The starting design was a 119-residue nanobody (VHH) set against NAD(P)H-hydrate dehydratase from Blautia sp. OF09-25XD, whose sequence here may be one domain of the protein. All structures and binding effects described here were computed, and none was measured.

Target: MGGRCCCGTGTFQKPDGKRTARFTVQHTEVPLVLDADALNLIAEDAEILSGCRAEKILTPHVGELARLLHMTIAECQRDPAGSAGRAAEKYQACCVRKDSVTVTAEEGREQYYINTSGSSALATAGSGDVLAGITGAFAAKRQCEKNEKKISLAKTAALAAYAHGKAGEAAEEKSSASYVTASEIIRGLQSI

Starting nanobody: QVKLQESGGGLVQPGESLTLSCAVSVRDFSALLSGWYRQAPGKQREMVASILRRGRTLYLDSVKGRFTVSRDNTKNTVKLQMNSLKPEDTAIYYCNAEGMYRGRAEDYWGQGTQVTVSS

Modelled complex:
Amino acid sequence: MGGRCCCGTGTFQKPDGKRTARFTVQHTEVPLVLDADALNLIAEDAEILSGCRAEKILTPHVGELARLLHMTIAECQRDPAGSAGRAAEKYQACCVRKDSVTVTAEEGREQYYINTSGSSALATAGSGDVLAGITGAFAAKRQCEKNEKKISLAKTAALAAYAHGKAGEAAEEKSSASYVTASEIIRGLQSI
Amino acid sequence: QVKLQESGGGLVQPGESLTLSCAVSVRDFSALLSGWYRQAPGKQREMVASILRRGRTLYLDSVKGRFTVSRDNTKNTVKLQMNSLKPEDTAIYYCNAEGMYRGRAEDYWGQGTQVTVSS
Repeated sequence: MGGRCCCGTGTFQKPDGKRTARFTVQHTEVPLVLDADALNLIAEDAEILSGCRAEKILTPHVGELARLLHMTIAECQRDPAGSAGRAAEKYQACCVRKDSVTVTAEEGREQYYINTSGSSALATAGSGDVLAGITGAFAAKRQCEKNEKKISLAKTAALAAYAHGKAGEAAEEKSSASYVTASEIIRGLQSI
Repeated sequence: QVKLQESGGGLVQPGESLTLSCAVSVRDFSALLSGWYRQAPGKQREMVASILRRGRTLYLDSVKGRFTVSRDNTKNTVKLQMNSLKPEDTAIYYCNAEGMYRGRAEDYWGQGTQVTVSS
């Protein structure tokens, strides 16, 4: 019914400003992954999201999550599932709360996904950018699936977080360093 | 127009209790998150208690066990029961209702009610 499958996703990490962010959000028909500076703009003014018809995935680290919720980082750290769930409800979105243990929450659900993959070696510059990209790719693939085979957006995002962690583990095994770069994580995805 | 109206503030002694009430005239309040924030002079506004659509609550650590937030979607009210009040609870308390509803971002705040705990 409705339309043909439209493969694709929008990932917004560094919009030029609120006007550009609002225009893109209002005209996007594919799932949106909202990260980085886009989250900070939304935290300042949620009206950026008004009129958005697309499914949304938020990928905040704990500091960005605290800003989105008008809470302290300590408050968000004390209840990872609660803070992720509140953001999902506030923004009618899937929330991937990135921390040492990533939690994925979906609006309207009381259950959460807890990521068991990855290691401290993933705490490097650009690792969050890679996660946002993997999440976008998984969401785009989901968008092309037949409805009876389509898993939830939250499960899709949780699988992306898992794949990100497994790729980092694979890259760490090939490296003797105590951390991995974003480029090494991307290469690790090719081996898993 | 006034969409949220707080009441129940006042001057009390340490250890006493107050009940704040927020009358909500926002259509479809049941679809929004709600809660209470406070702002003391010279400080930033902080979340005190939040209550989600399905009743899950979040509290500021310093008020846990003393404060209880509740909502009644049939009467369109949000309440904050404040027990064992301390001088550091002195602030203007604001009721809030927020979230996404029917594709629009909603963010409503009351005008505030003063709570003063003497000494």

Residues are numbered sequentially along each chain, not by an antibody scheme. The nanobody lay across a target helix bearing R86, E89 and K90. Binder L33 and L52 packed against this helix, Y37 and S50 hydrogen-bonded to its R86, and E98 formed salt bridges with R86 and K90. Farther out, binder R53, R56 and D61 paired with target E107, D79 and R78, respectively. CDR3 reached the target stretch from A46 to G51, as well as Y91 and Q92. This was the first working design, the best so far against which a variant was judged.

## Two arginines in CDR2

R53->Y/R56->P made the modelled interaction much weaker. Binder R53 had packed on target E89 and formed a salt bridge with E107, while R56 paired with D79. The variant could not be placed reliably on the target. Losing the charge pairs is a plausible cause, as is proline's restriction of the backbone, but the two edits were not separated.

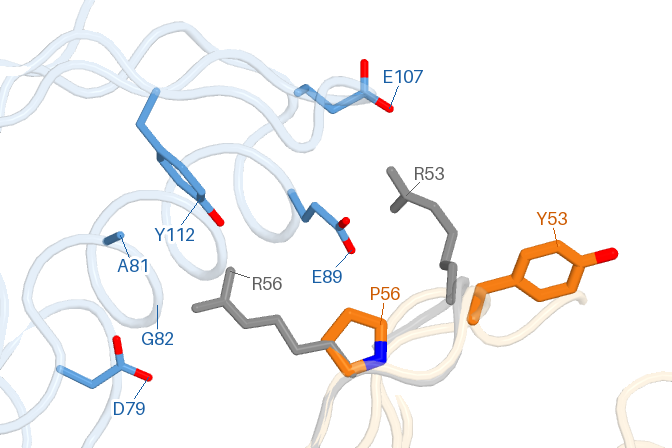
R53->Y/R56->P laid onto the earlier pose near target D79, E89 and E107, with old side chains gray, new ones orange and target residues blue. In every panel, a dashed line is a polar contact in that particular model; the text counts only contacts that most of the models share.

## Methionine at 54

R54->M, in CDR2, left the modelled interaction about the same. The arginine had lain against target G108 and hydrogen-bonded to its backbone, whereas methionine packed on E110. Elsewhere, binder R53 and R56 added contacts and L33 lost its packing on target R86. The bond to G108 appeared dispensable, and the working design was unchanged.

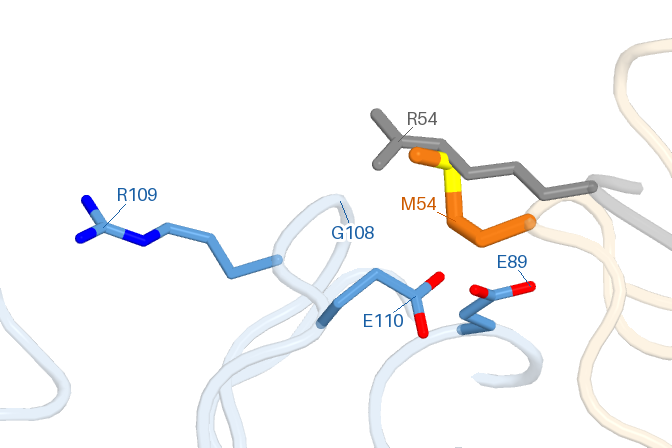
R54->M with target E89, G108, R109 and E110.

## Alanine at 34

The calculation was indifferent to S34->A in CDR1. Neither side chain made steady contact with the target, so removing the hydroxyl had little to disturb. Binder R53 gained a hydrogen bond to the backbone of target E89, and L60 met E75, without evident benefit. The edit was not kept.

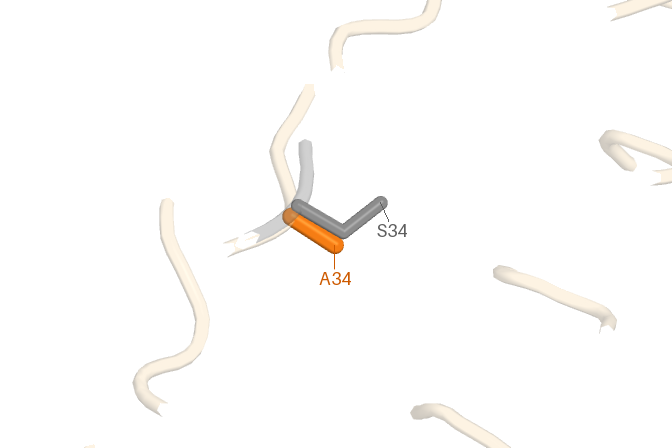
S34->A, with no target residue close enough to be drawn.

## Edits in CDR2 and CDR3

With R54->A/G103->K, the modelled interaction hardly changed. Alanine gave up the contacts with target G108 and only grazed E89 and E110. Lysine preserved the backbone-to-backbone hydrogen bond from position 103 to target G51 and added packing on target R53. Such a bond needs no particular side chain, which may explain the tolerance. Neither edit was carried forward.

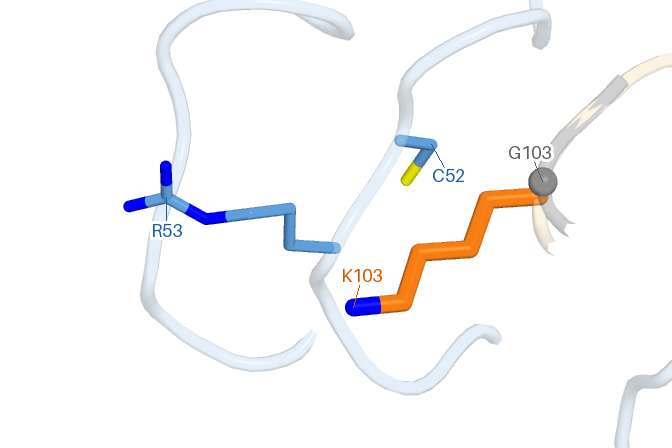
G103->K with target C52 and R53.

## Tyrosines at 56 and 98

R56->Y/E98->Y was strongly disfavored by the calculation. Binder R56 had paired with target D79, and E98, in CDR3, with R86 and K90. No trustworthy pose emerged for the variant. Tyrosine is bulky and neutral, so it could replace neither charge, though how much each loss mattered remained unknown.

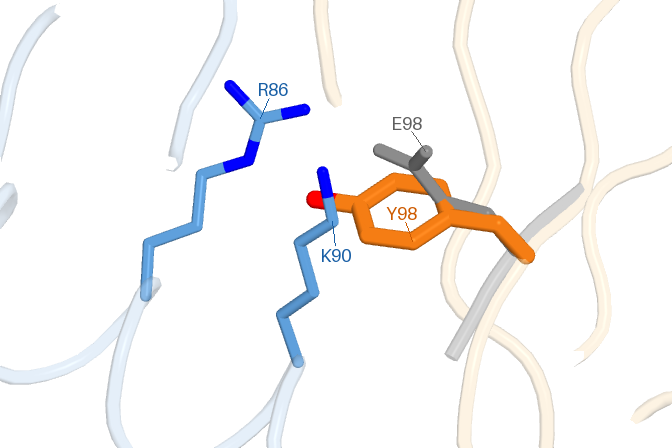
E98->Y laid onto the earlier pose, with target R86 and K90.

## Two leucines in CDR2

The modelled interaction became far weaker with L52->T/L58->R. Both leucines had packed on target R86, with L52 also touching E89 and L58 touching M71. The variant's placement was uncertain. Threonine offers less nonpolar surface, and arginine would bring a positive charge near R86, so either edit could have been responsible.

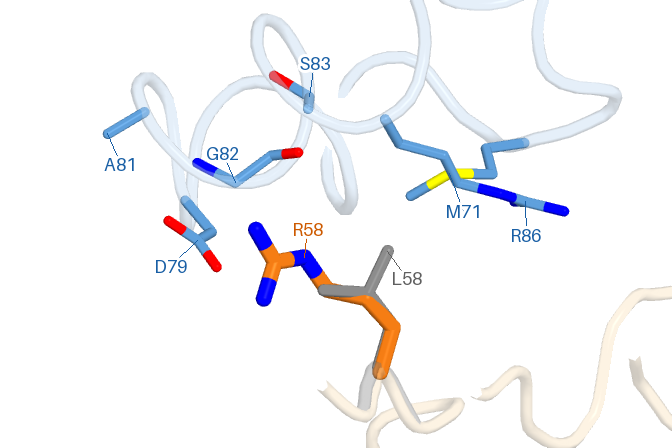
L58->R laid onto the earlier pose, with target M71, D79, S83 and R86 among the residues drawn.

## Valine at 33

The calculation disfavored L33->V. This CDR1 leucine had rested on target R86, E89 and K90, whose side chains offer nonpolar carbon stems beneath their charged tips. The variant had no dependable pose. Valine is also hydrophobic, but it is shorter and branches next to the backbone, so it probably could not reach the same surface.

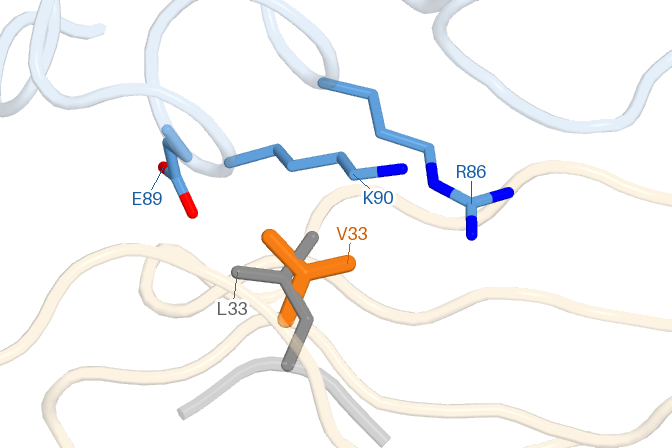
L33->V with target R86, E89 and K90.

## Two positions in CDR3

M100->H/A105->L weakened the modelled interaction. Binder M100 had packed on target L49, Y91 and Q92, with its backbone hydrogen-bonded to K90 and Q92. A105 had sat against target A46, its backbone bonded to target S50. The new arrangement was unresolved. A polar ring at 100 or extra bulk at 105 might have spoiled the fit.

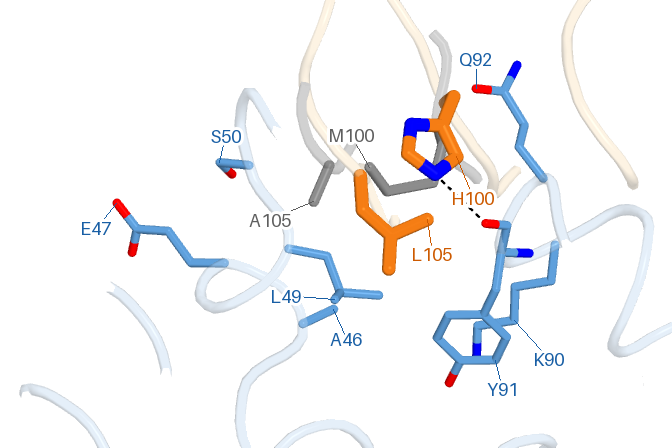
M100->H/A105->L with target A46, L49, S50, Y91 and Q92 among the residues drawn.

## Methionine at 33

L33->M was neither favored nor disfavored by the calculation. Methionine kept the packing on target R86 and K90, though not on E89. Nearby, binder S50 packed on R86, while R54 lost its bond to target G108. Set beside valine, this suggested that a hydrophobic side chain of sufficient reach could serve here. The working design kept leucine.

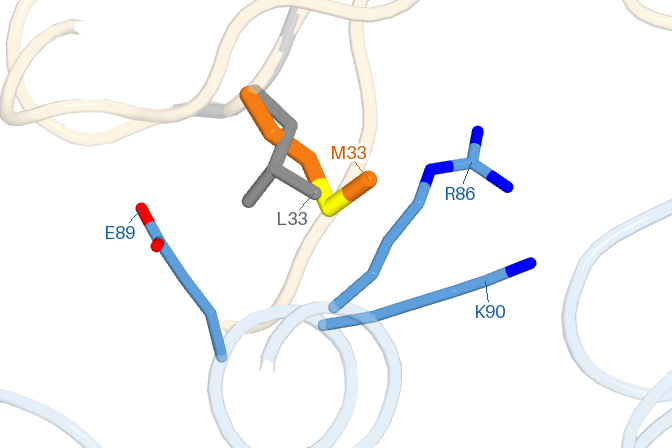
L33->M with target R86, E89 and K90.

## Positions 33 and 100

A much weaker modelled interaction followed L33->N/M100->R, and the pose was left in doubt. Asparagine put a polar amide where leucine had covered the stems of target R86, E89 and K90. Arginine put a charge where methionine had met target L49, Y91 and Q92, close to the positive K90. Both plausibly harmed nonpolar packing, in unknown shares.

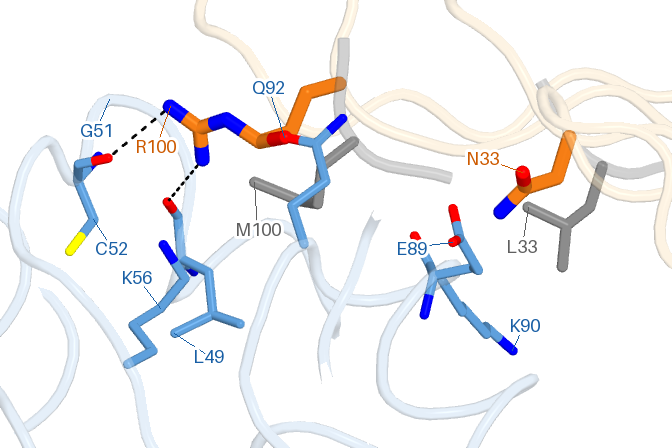
L33->N/M100->R with target L49, E89, K90 and Q92 among the residues drawn.

## Tyrosine at 100

On its own, M100->Y was disfavored by the calculation. No reliable pose showed what replaced methionine's contacts with target L49, Y91 and Q92. A slim, flexible chain may fit this site better than a rigid ring or a charged group, a reading consistent with the earlier histidine and arginine variants.

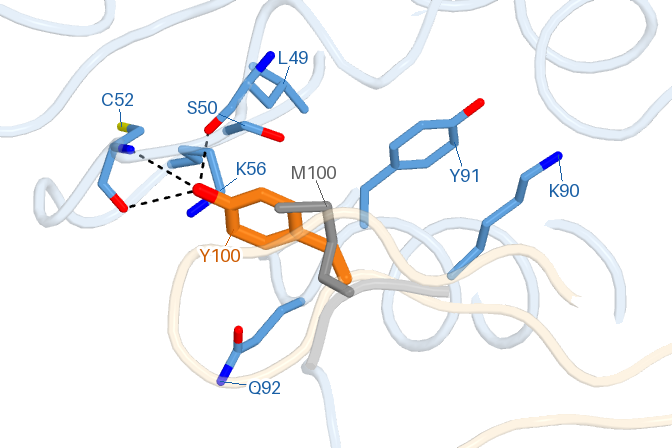
M100->Y with target L49, K90, Y91 and Q92 among the residues drawn.

## Lysine at 104

R104->K made no appreciable difference to the modelled interaction. Both side chains merely brushed target S50. The edit conserved the charge at a marginal CDR3 position, so there was probably little to gain or lose, and arginine stayed.

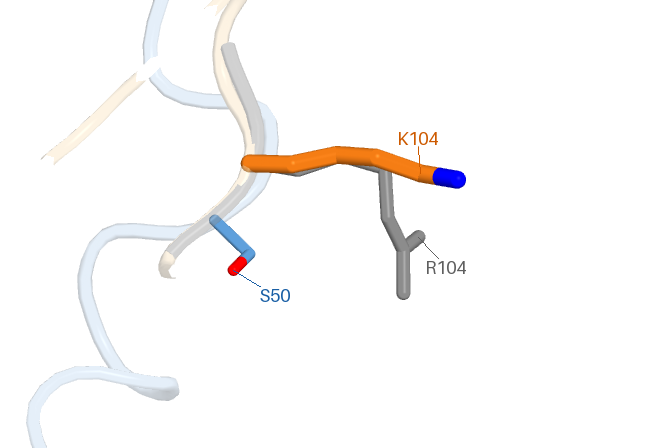
R104->K with target S50.

## Histidine at 33

The calculation strongly disfavored L33->H, which could not be positioned with any certainty. A flat, polar ring was presumably a poor substitute for leucine against the stems of target R86, E89 and K90. Among the replacements tried here, only the long, nonpolar methionine had been tolerated.

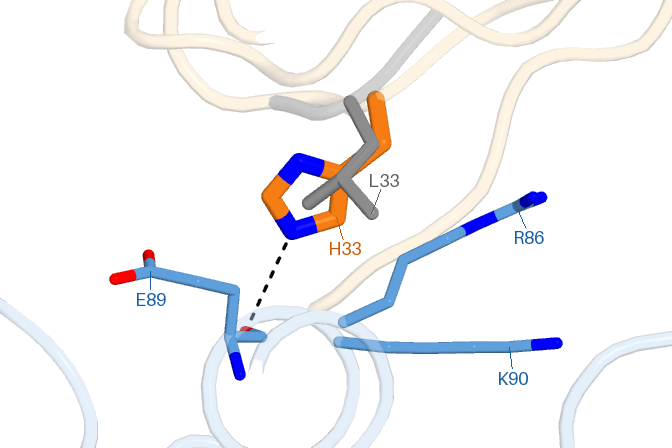
L33->H with target R86, E89 and K90.

## Serine at 105

After A105->S, the modelled interaction was essentially unchanged. Serine packed on target A46 and E47, but the backbone hydrogen bond to target S50 disappeared. Another small residue thus seemed acceptable at this CDR3 position even without that bond. The edit was not adopted.

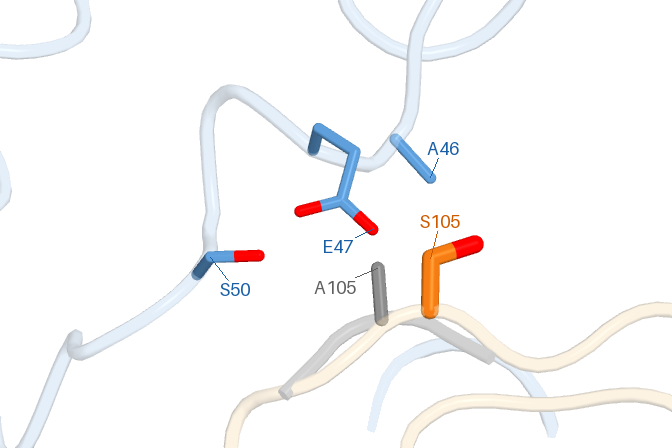
A105->S with target A46, E47 and S50.

## Proline at 105

A105->P strengthened the modelled interaction. Proline also lacked alanine's backbone bond to target S50, but its ring packed on A46, E47 and S50 together. Binder M100 meanwhile lost contact with target L49. Broader packing from a compact ring, perhaps with a stiffer CDR3, could explain the gain. P105 entered the working design.

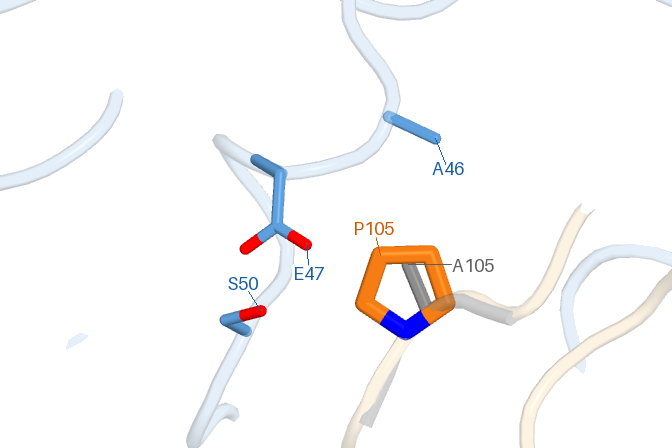
A105->P with target A46, E47 and S50.

## Positions 54 and 103

R54->H/G103->N was favored by the calculation over the working design containing P105. Histidine lost arginine's hydrogen bond to target G108 and only skimmed E89, G108 and R109. Asparagine retained the backbone bond to target G51 and added packing on it. Binder S50, L52 and R56 also gained packing on target R86, G85 and A81, respectively. A closer fit along the helix may have helped, but neither edit could be credited alone. Both were carried forward.

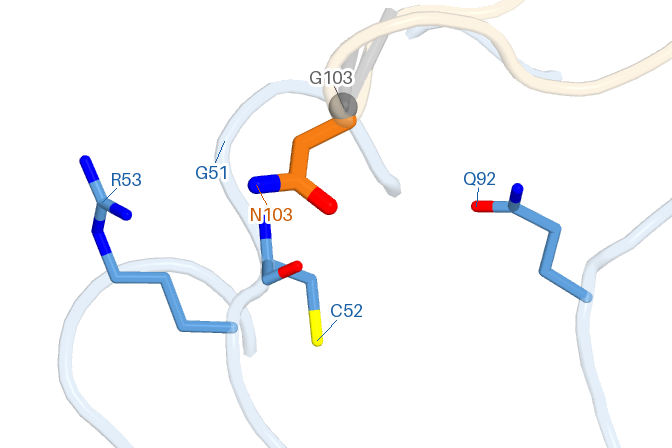
G103->N with target G51, C52, R53 and Q92.

## Positions 52 and 99

L52->E/G99->S left the modelled interaction much weaker, with no credible pose. Binder L52 had covered target G85, R86 and E89, while G99 in CDR3 had scarcely touched K90. Glutamate would place a negative charge on this packing surface beside E89, and serine might restrict a backbone shape open to glycine. Either could have contributed, and both were discarded.

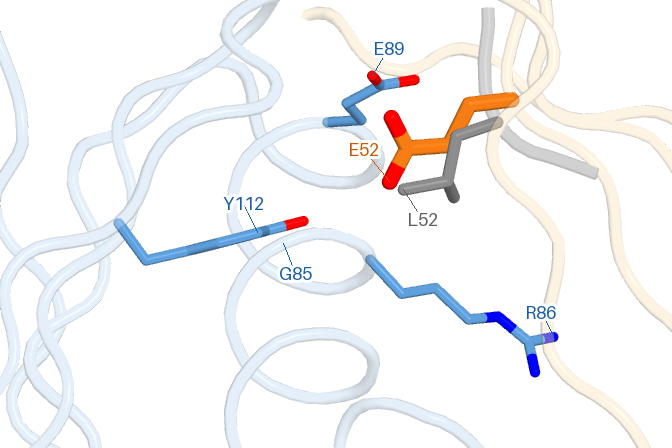
L52->E laid onto the earlier pose, with target G85, R86, E89 and Y112.

## Phenylalanine at 96

N96->F made the modelled interaction much stronger. The asparagine, at the base of CDR3, had no steady target contact, whereas phenylalanine packed on target R86. An aromatic face suits arginine, offering both nonpolar contact and possible cation–π attraction.

The surroundings shifted too. Binder Y37 gained hydrogen bonds to the backbone of target L69 and H70 and packed on H70. Binder S50 and L58 stopped packing on R86, and M100 lost its backbone bond to target K90. The ring probably filled unused space beside R86 and let the framework settle against the target. F96 was kept.

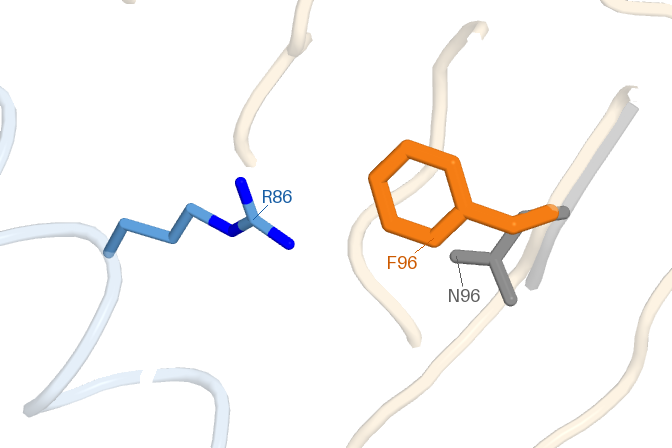
N96->F with target R86.

## The final design

The best design overall carried R54->H/N96->F/G103->N/A105->P. The calculation favored it strongly over the start, and its predicted interface was confident.

Final nanobody: QVKLQESGGGLVQPGESLTLSCAVSVRDFSALLSGWYRQAPGKQREMVASILRHGRTLYLDSVKGRFTVSRDNTKNTVKLQMNSLKPEDTAIYYCFAEGMYRNRPEDYWGQGTQVTVSS

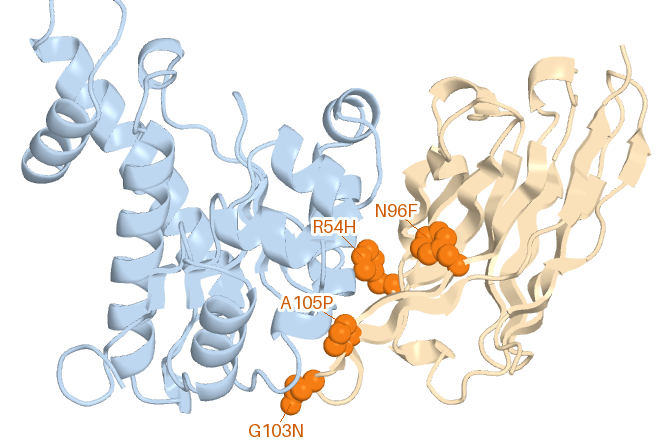
The whole final complex, with the target pale blue, the binder pale orange and the side chains that differ from the start as orange spheres.

## What the target asks of a binder

The predictions favored a binder built around the helix carrying target R86, E89 and K90. The clearest preferences, from single edits, were an aromatic ring at binder 96 against R86, leucine or methionine at 33, proline at 105 against target A46, E47 and S50, and methionine over tyrosine at 100 beside target Y91 and Q92.

Paired edits gave less specific support for keeping nonpolar L52 and L58, acidic E98 opposite target R86 and K90, and basic R53 and R56 opposite target E107 and D79. H54 and N103 were favored as a pair, although both positions accepted other residues, and 34 and 104 tolerated conservative edits. Binder Y37, S50 and D61 supplied polar contacts but were never varied.

The changes to avoid, according to the predictions, were short or polar side chains at 33, a bulky ring at 100 and, more tentatively, new charges on the nonpolar packing positions or removal of the salt bridges.